Designing an antibody Fv against ferrous iron transport protein A

A glutamate sits on a strand of ferrous iron transport protein A, its negative charge flanked in sequence by a lysine and a leucine. This protein is the target, and the binder is an antibody Fv.

The target sequence is: MKEKLIPLNLLPIGGFARVKELVSEGSARRRMLDLGLITDTKVESLRKSPSGDPIAYEIRGTVIALRSEEASKILVEAIEK

The starting design is: VH: QVQLQESGPGLVKPSETLSLTCTVSGFSISDSVLHWVRQAPGKGLEWLGVIYPSNFTRYNTPFTSRLTISVDTSKNQFSLKLSSVTAADTAVYYCARSVDGALAHWGQGTLVTVSS VL: EIVLTQSPDFQSVTPKEKVTITCRASQSVRNYLHWYQQKPDQSPKLLIKHASTLLSGIPSRFSGSGSGTDFTLTINSLEAEDAATYYCQQSFIGRRTFGQGTKLEIK

Here is the predicted structure of the unmutated complex.
């Protein structure tokens, strides 16, 4: 099966994905890993904030808002559910 | 069938720019994480840099001023340019694709010699 | 930068013996540690990803263990074809690093 990676901020609202790789480094990377954005973690794109950014995501049962710049550094594989 | 193949001149003069191309097949270059790695004769593997689907690049610290990695999606190619080379840049250069952080697919490697 | 230090640098081994190679990271890489085999004049070949996951097609005599800073590659019954140089590599931070390599030769 060929893997197709997209930045998380490009996952459509209501879409699901699994985390594949973090582009970030240093303290930003450490924080993302601590939030549970580790390999194969399931993420759902929930909704945009009223201003259009950040976007709310569900990660391991917790809702976390990420701005597009932050989310673009999280590479995911879209999944059906 | 995933394949990567390096190409470029095998001999480069000191102070010039080393330019290599990796031609890929069996996967979409635009959604892949792609790397260059080199190996000096008799030495270990040295990671040079990566380009991500968002076109974000990350280079190994000694190379940040000399290295450029870029993608040409229309040709299914990505490339390496290393400026101001010296004899210390003589190595076998590999292109590679990572999956889940691991370098799962490698080209066959191409030797580049820096010599007058 | 995360430095990976392998041990030993070189080992001469007899077929059918158990071989252990270690990789120590200068800071935790969790399980983002991968092992490669490189035979002379060949490209590296991924053996194990994420510390312990054996790739399809790799003989079951290879196994990996560890997490955090201390990792081990084990060859349970060495075969002559396993003579090669082995590298660990971390992907915990975006700037990847390799260990210096461990060369295995057959006695």
């Amino acid at each position: 099966m060929k893997e197709k990676l997209i930045p998380l901020n490009l996952l459509p609202i209501g879409g699901f994905a699994r985390v594949k790789e973090l582009v970030s480094e240093g303290s930003a990377r450490r924080r993302m890993l601590d939030l549970g954005l580790i390999t194969d973690t399931k993420v759902e794109s929930l909704r945009k904030s009223p201003s259009g950014d950040p976007i709310a995501y569900e990660i391991r049962g917790t809702v976390i808002a990420l701005r597009s710049e932050e989310a673009s550094k999280i590479l995911v594989e879209a999944i059906e559910k | 069938q995933v394949q990567l193949q390096e190409s470029g001149p095998g001999l480069v003069k000191p102070s010039e720019t080393l330019s290599l191309t990796c031609t890929v097949s069996g996967f979409s270059i635009s959604d892949s994480v792609l790397h260059w790695v080199r190996q000096a004769p008799g030495k270990g593997l040295e990671w040079l840099g990566v380009i991500y689907p968002s076109n974000f690049t990350r280079y190994n610290t000694p190379f940040t001023s000399r290295l450029t990695i870029s993608v040409d999606t229309s040709k299914n190619q990505f490339s390496l340019k290393l400026s101001s080379v010296t004899a210390a840049d003589t190595a076998v250069y590999y292109c590679a694709r990572s999956v889940d952080g691991a370098l799962a697919h490698w080209g066959q490697g191409t030797l580049v010699t820096v010599s007058s | 930068e995360i430095v990976l230090t392998q041990s030993p640098d070189f080992q001469s081994v007899t077929p059918k013996e158990k071989v252990t190679i270690t990789c120590r990271a200068s800071q935790s890489v969790r399980n983002y540690l991968h092992w490669y085999q490189q035979k002379p004049d060949q490209s590296p070949k991924l053996l194990i990803k994420h510390a312990s996951t054996l790739l399809s097609g790799i003989p079951s005599r290879f196994s990996g263990s560890g997490s955090g800073t201390d990792f081990t590659l084990t060859i349970n019954s060495l075969e002559a074809e396993d003579a090669a140089t082995y590298y660990c590599q971390q992907s915990f931070i975006g700037r990847r690093t390799f260990g210096q390599g461990t060369k295995l030769e057959i006695k």

Numbering runs sequentially along each chain, with no antibody scheme, and that glutamate is target E21. All structures and outcomes here are computed, and none is confirmed by experiment.

The first variant changes light-chain L to E at position 55. The starting design has no reliable placement on the target, so the leucine's contacts are unknown. Put simply, the substitution is predicted to make the binder stick less tightly. The variant cannot be placed either, leaving the loss unexplained.

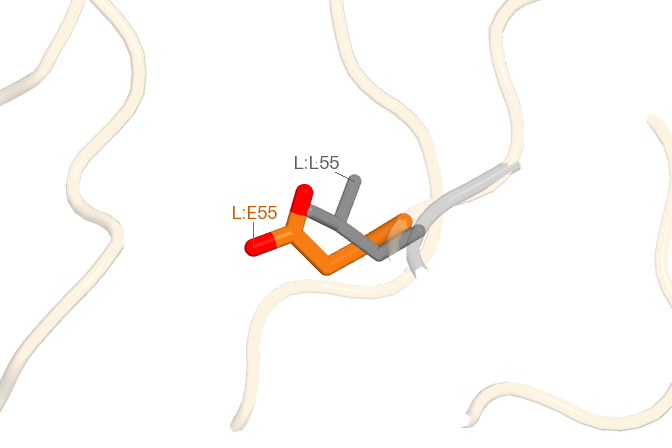
Light-chain L to E at position 55, old side chain gray and new orange, with no target residue (blue in other close-ups) near enough to draw. Each close-up shows one of several predicted models, with close polar atoms joined by dashes; the text counts only contacts that most of the models share.

Next comes light-chain Y to W at position 32, where the old contacts are likewise unknown. This is a predicted loss for binding. Again no dependable pose emerges to suggest why, and the starting design stays.

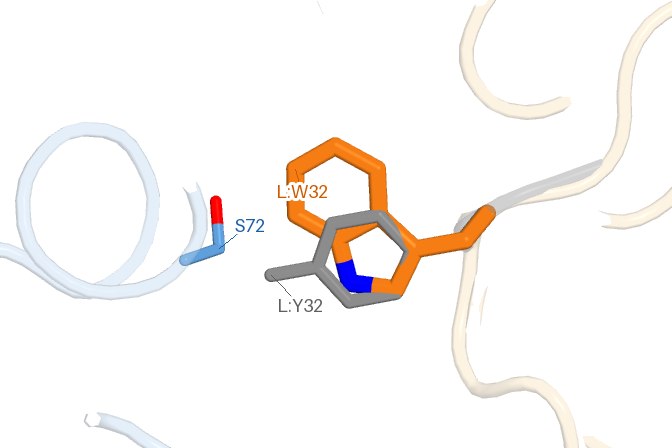
Light-chain Y to W at position 32, with target S72.

Heavy-chain G to K at position 101 replaces a CDR-H3 residue with no assignable contacts. With the running best as the baseline, it raises predicted affinity and is carried forward. The binder now has a defined pose, in which the lysine forms a salt bridge with target E21 and hydrogen bonds to target T39 and the K20 backbone. Its long, positive side chain probably supplies an anchor that glycine cannot.

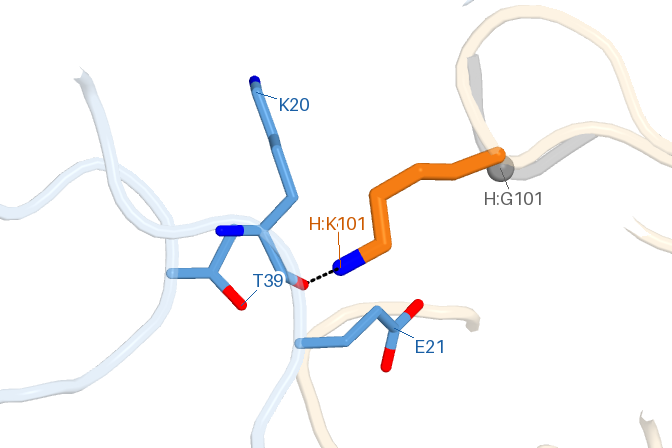
Heavy-chain G to K at position 101, with target K20, E21 and T39.

Heavy-chain R to A at position 58 removes an arginine that hydrogen bonds to the target backbone at L22 and S24, pairs with target E25 and lies near the similarly charged target R29. The computed outcome for engagement is a loss. The pose becomes uncertain, perhaps because alanine is too small to hold this edge of the site.

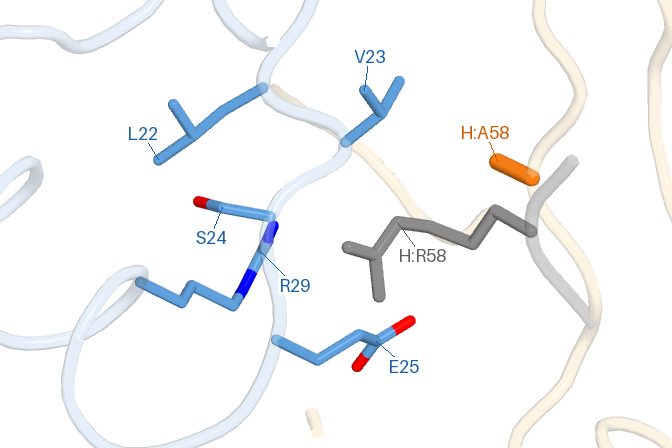
Heavy-chain R to A at position 58, with target L22, S24, E25 and R29.

Light-chain R to H at position 96 alters another salt-bridge partner of target E21. The binder is predicted to stick far less tightly. It has no reliable pose, and the shorter, mostly neutral histidine is probably a poor partner for the glutamate.

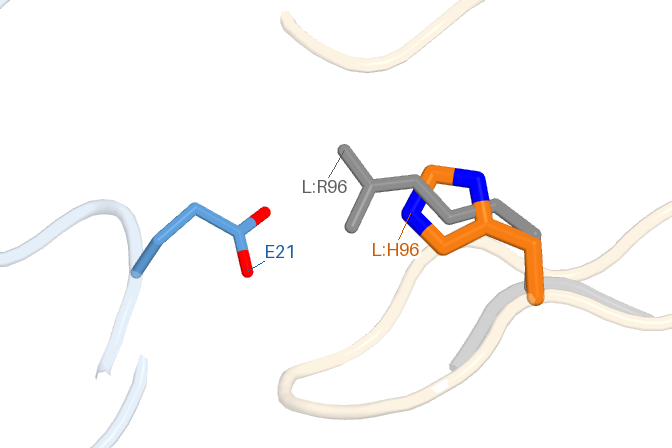
Light-chain R to H at position 96, with target E21.

The next variant combines heavy-chain F to L at position 56 with heavy-chain D to S at position 100. The phenylalanine rests against target V23, S72 and K73, while the aspartate grazes target E3. The pair is a predicted gain for binding, and both are kept. Leucine retains contact with V23, serine makes a backbone hydrogen bond to E3, and heavy-chain R58 loses its bond to target L22. Removing a negative charge near E3 may help, but neither substitution can be credited alone.

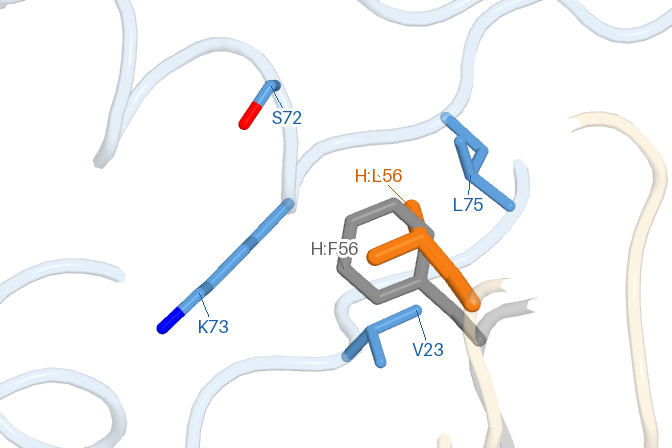
Heavy-chain F to L at position 56, with target V23, S72, K73 and L75.

Light-chain I to T at position 93 changes a residue that nestles among target E21, L22, I38 and T39 and makes a backbone hydrogen bond to target R29. Predicted affinity stays near that of the running best, which is retained. Threonine has no lasting contact, and the pose shifts: heavy-chain D31 picks up target K4 and L5, while hydrogen bonds to the target backbone at K20 and T39 disappear. These changes may roughly cancel.

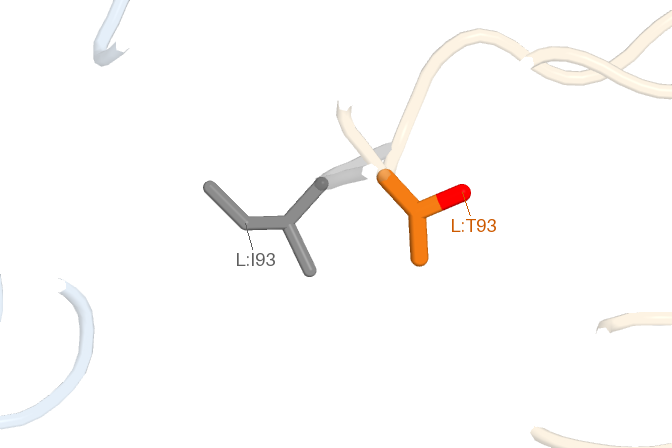
Light-chain I to T at position 93, with no target residue near enough to draw.

Light-chain R to G at position 96 removes the side chain that pairs with target E21. The modelled outcome is weaker engagement. Glycine holds no persistent contact, and light-chain I93 slips off target L22. As with histidine, the missing salt bridge is the likely cause.

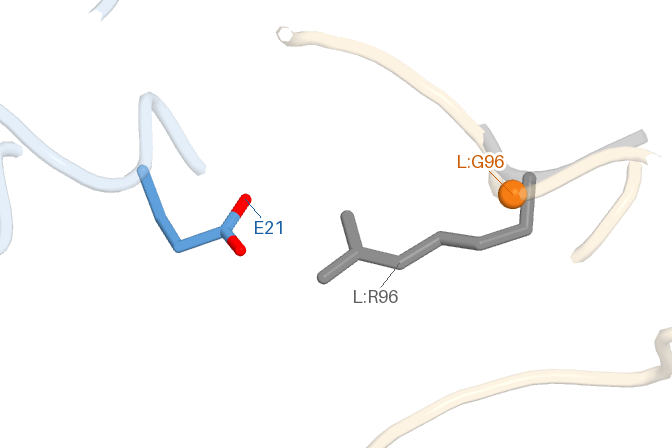
Light-chain R to G at position 96, with target E21.

Heavy-chain Y to V at position 52 comes with light-chain I to L at position 93. The tyrosine lies against target L5, E21, V23 and L75 and hydrogen bonds to E21, while the isoleucine occupies its patch around target L22 and I38. Put simply, the binder is expected to stick far less tightly. No dependable pose remains. Lost ring contacts or altered branching at position 93 could each be responsible.

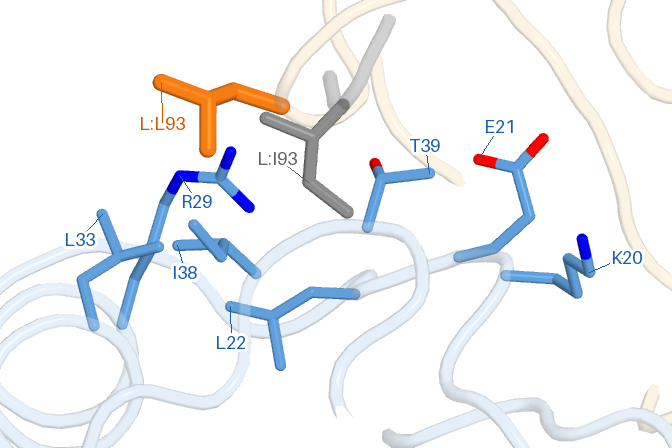
Light-chain I to L at position 93, with target E21, L22, R29, I38 and T39.

Heavy-chain R to Y at position 97 changes a residue with no consistent target contact. It is predicted to be roughly binding-neutral and is not kept. Tyrosine finds no partner either, which probably explains the indifference.

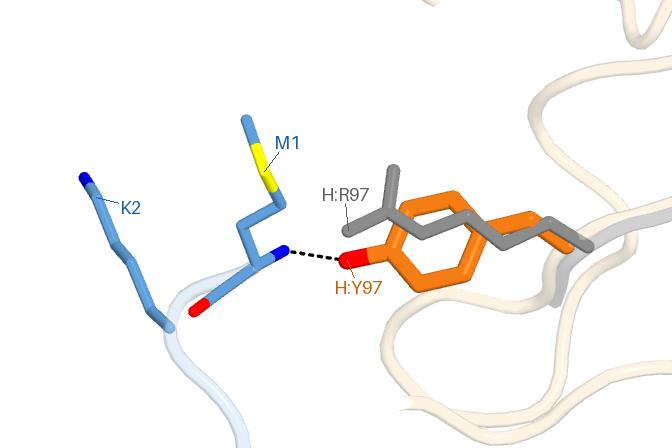
Heavy-chain R to Y at position 97, with target M1 and K2.

Heavy-chain Y to N at position 52 and light-chain I to Q at position 93 replace the same tyrosine and isoleucine beside target E21. Against the running best, they lower predicted affinity sharply. The binder cannot be placed reliably. Polar amides plausibly suit these largely hydrophobic patches poorly, though their effects cannot be separated.

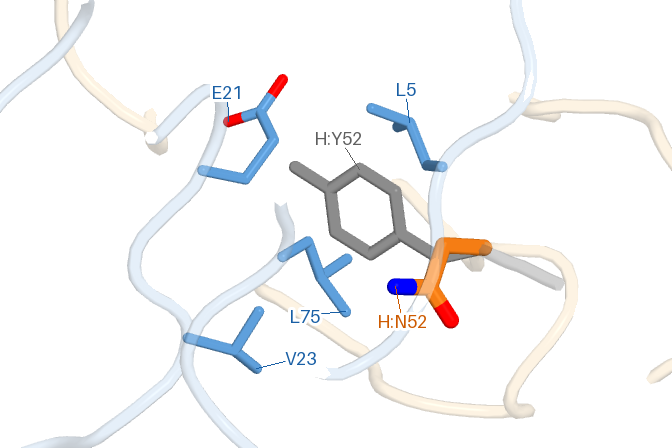
Heavy-chain Y to N at position 52, with target L5, E21, V23 and L75.

Heavy-chain D to N at position 31 neutralizes a residue that only brushes target E3. The computed outcome is essentially no change in engagement, so the aspartate stays. Asparagine makes no lasting contact, and a new hydrogen bond from light-chain Y32 to target K20 brings no evident benefit.

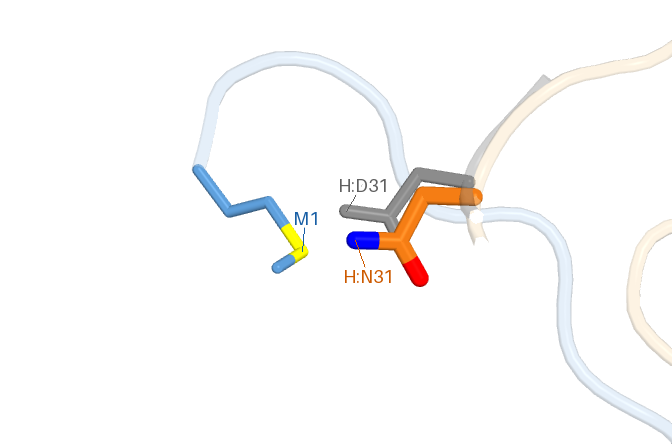
Heavy-chain D to N at position 31, with target M1.

Heavy-chain R to E at position 58 reverses the charge of a residue that now touches target V23, pairs with target E25 and sits near target R29. The binder is predicted to hold on far less tightly. Its pose becomes uncertain, possibly because attraction to E25 turns into repulsion.

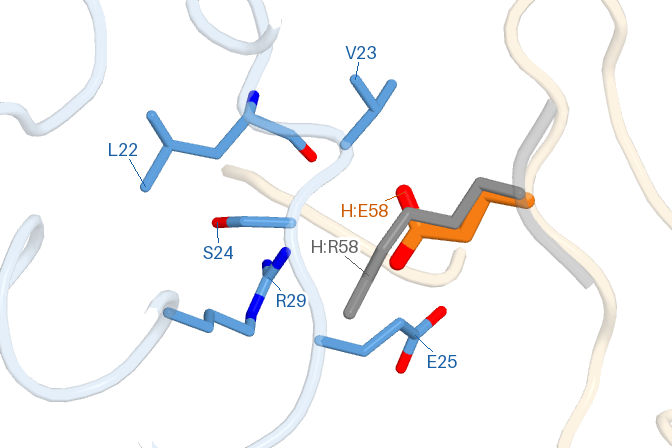
Heavy-chain R to E at position 58, with target V23, E25 and R29.

Light-chain F to H at position 92 changes a residue that leans on target T39 and makes a backbone hydrogen bond to it. The substitution is a predicted loss for binding. Histidine only skims T39, suggesting that the larger, nonpolar ring seats this loop better.

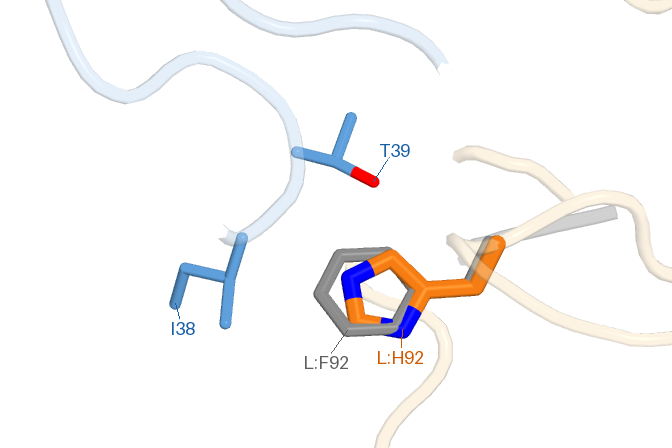
Light-chain F to H at position 92, with target I38 and T39.

Heavy-chain R to L at position 58 again replaces the arginine beside target V23, E25 and R29. Relative to the running best, it raises predicted affinity and is carried forward. Leucine keeps the V23 contact, and light-chain G94 gains a backbone hydrogen bond to target E21. Taken with alanine and glutamate, this suggests that covering V23 without a charge clash is worth more than the salt bridge to E25.

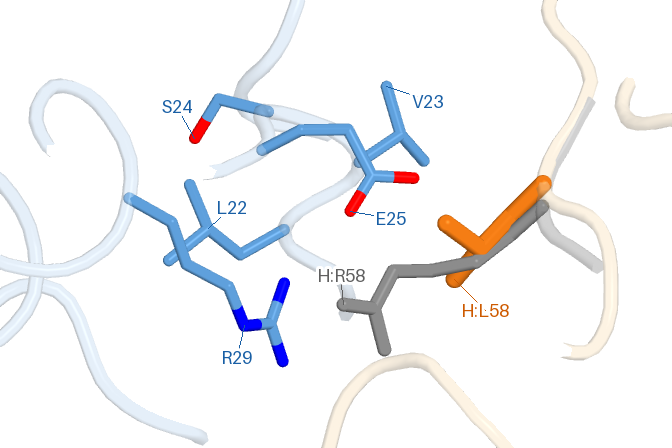
Heavy-chain R to L at position 58, with target V23, E25 and R29.

Heavy-chain A to R at position 104 accompanies light-chain I to T at position 93. The alanine has no regular target contact, whereas the isoleucine meets target E21, L22, I38 and R29. The modelled outcome is a large loss of engagement. Arginine finds no partner, threonine scarcely reaches R29, and the pose shifts. Despite new contacts with target L5, K73 and L75, heavy-chain K101 loses target K20 and E21. That may explain the loss, but neither substitution is tested alone on this running best.

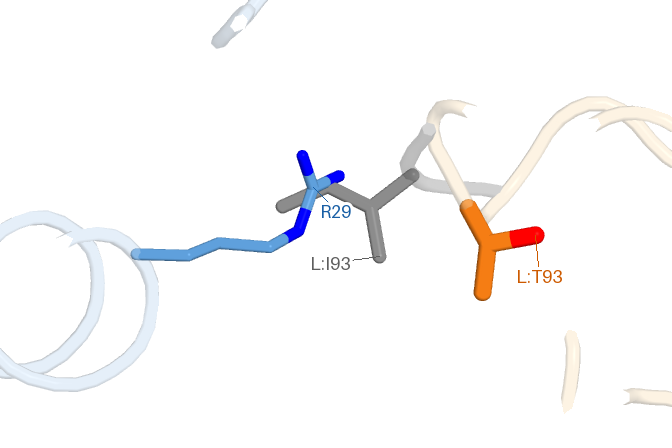
Light-chain I to T at position 93, with target R29.

Light-chain Y to L at position 32 replaces a tyrosine that rests on target T39 and hydrogen bonds to target D40. Put simply, the binder is predicted to stick less tightly. Leucine still touches T39 but has no hydroxyl to offer D40, a likely cost. Tryptophan, tried earlier, also lacks that group.

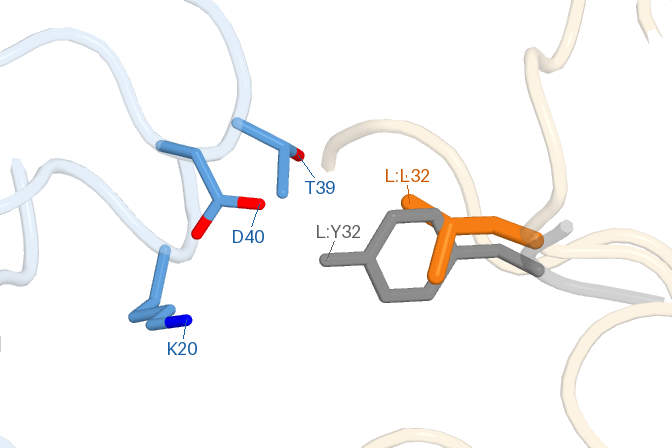
Light-chain Y to L at position 32, with target K20, T39 and D40.

The overall best design carries four heavy-chain substitutions: F to L at position 56, R to L at position 58, D to S at position 100 and G to K at position 101. It is predicted to bind far better than the start, with moderate confidence in its interface.

Its sequence is: VH: QVQLQESGPGLVKPSETLSLTCTVSGFSISDSVLHWVRQAPGKGLEWLGVIYPSNLTLYNTPFTSRLTISVDTSKNQFSLKLSSVTAADTAVYYCARSVSKALAHWGQGTLVTVSS VL: EIVLTQSPDFQSVTPKEKVTITCRASQSVRNYLHWYQQKPDQSPKLLIKHASTLLSGIPSRFSGSGSGTDFTLTINSLEAEDAATYYCQQSFIGRRTFGQGTKLEIK

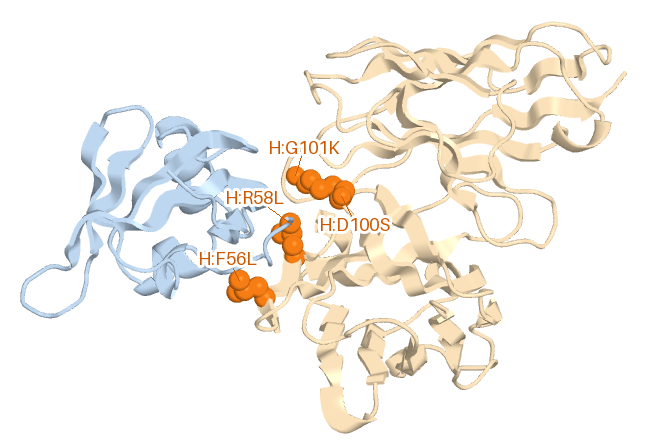
The whole final complex, with the target pale blue, the binder pale orange and the side chains that differ from the start as orange spheres.

The predictions favor a binder that surrounds target E21, with long positive side chains at heavy-chain 101 and light-chain 96. They favor hydrophobic cover for target V23, from leucine at heavy-chain 58 and, less certainly, at heavy-chain 56. Around target T39 and D40, they prefer phenylalanine at light-chain 92 and tyrosine at light-chain 32. Heavy-chain Y52 and light-chain I93 also look worth keeping, although the tyrosine is never changed alone and threonine by itself at 93 is tolerated in a shifted pose. The changes to avoid are removing a positive partner of target E21, placing a tiny or acidic residue at heavy-chain 58, and replacing heavy-chain Y52 and light-chain I93 together.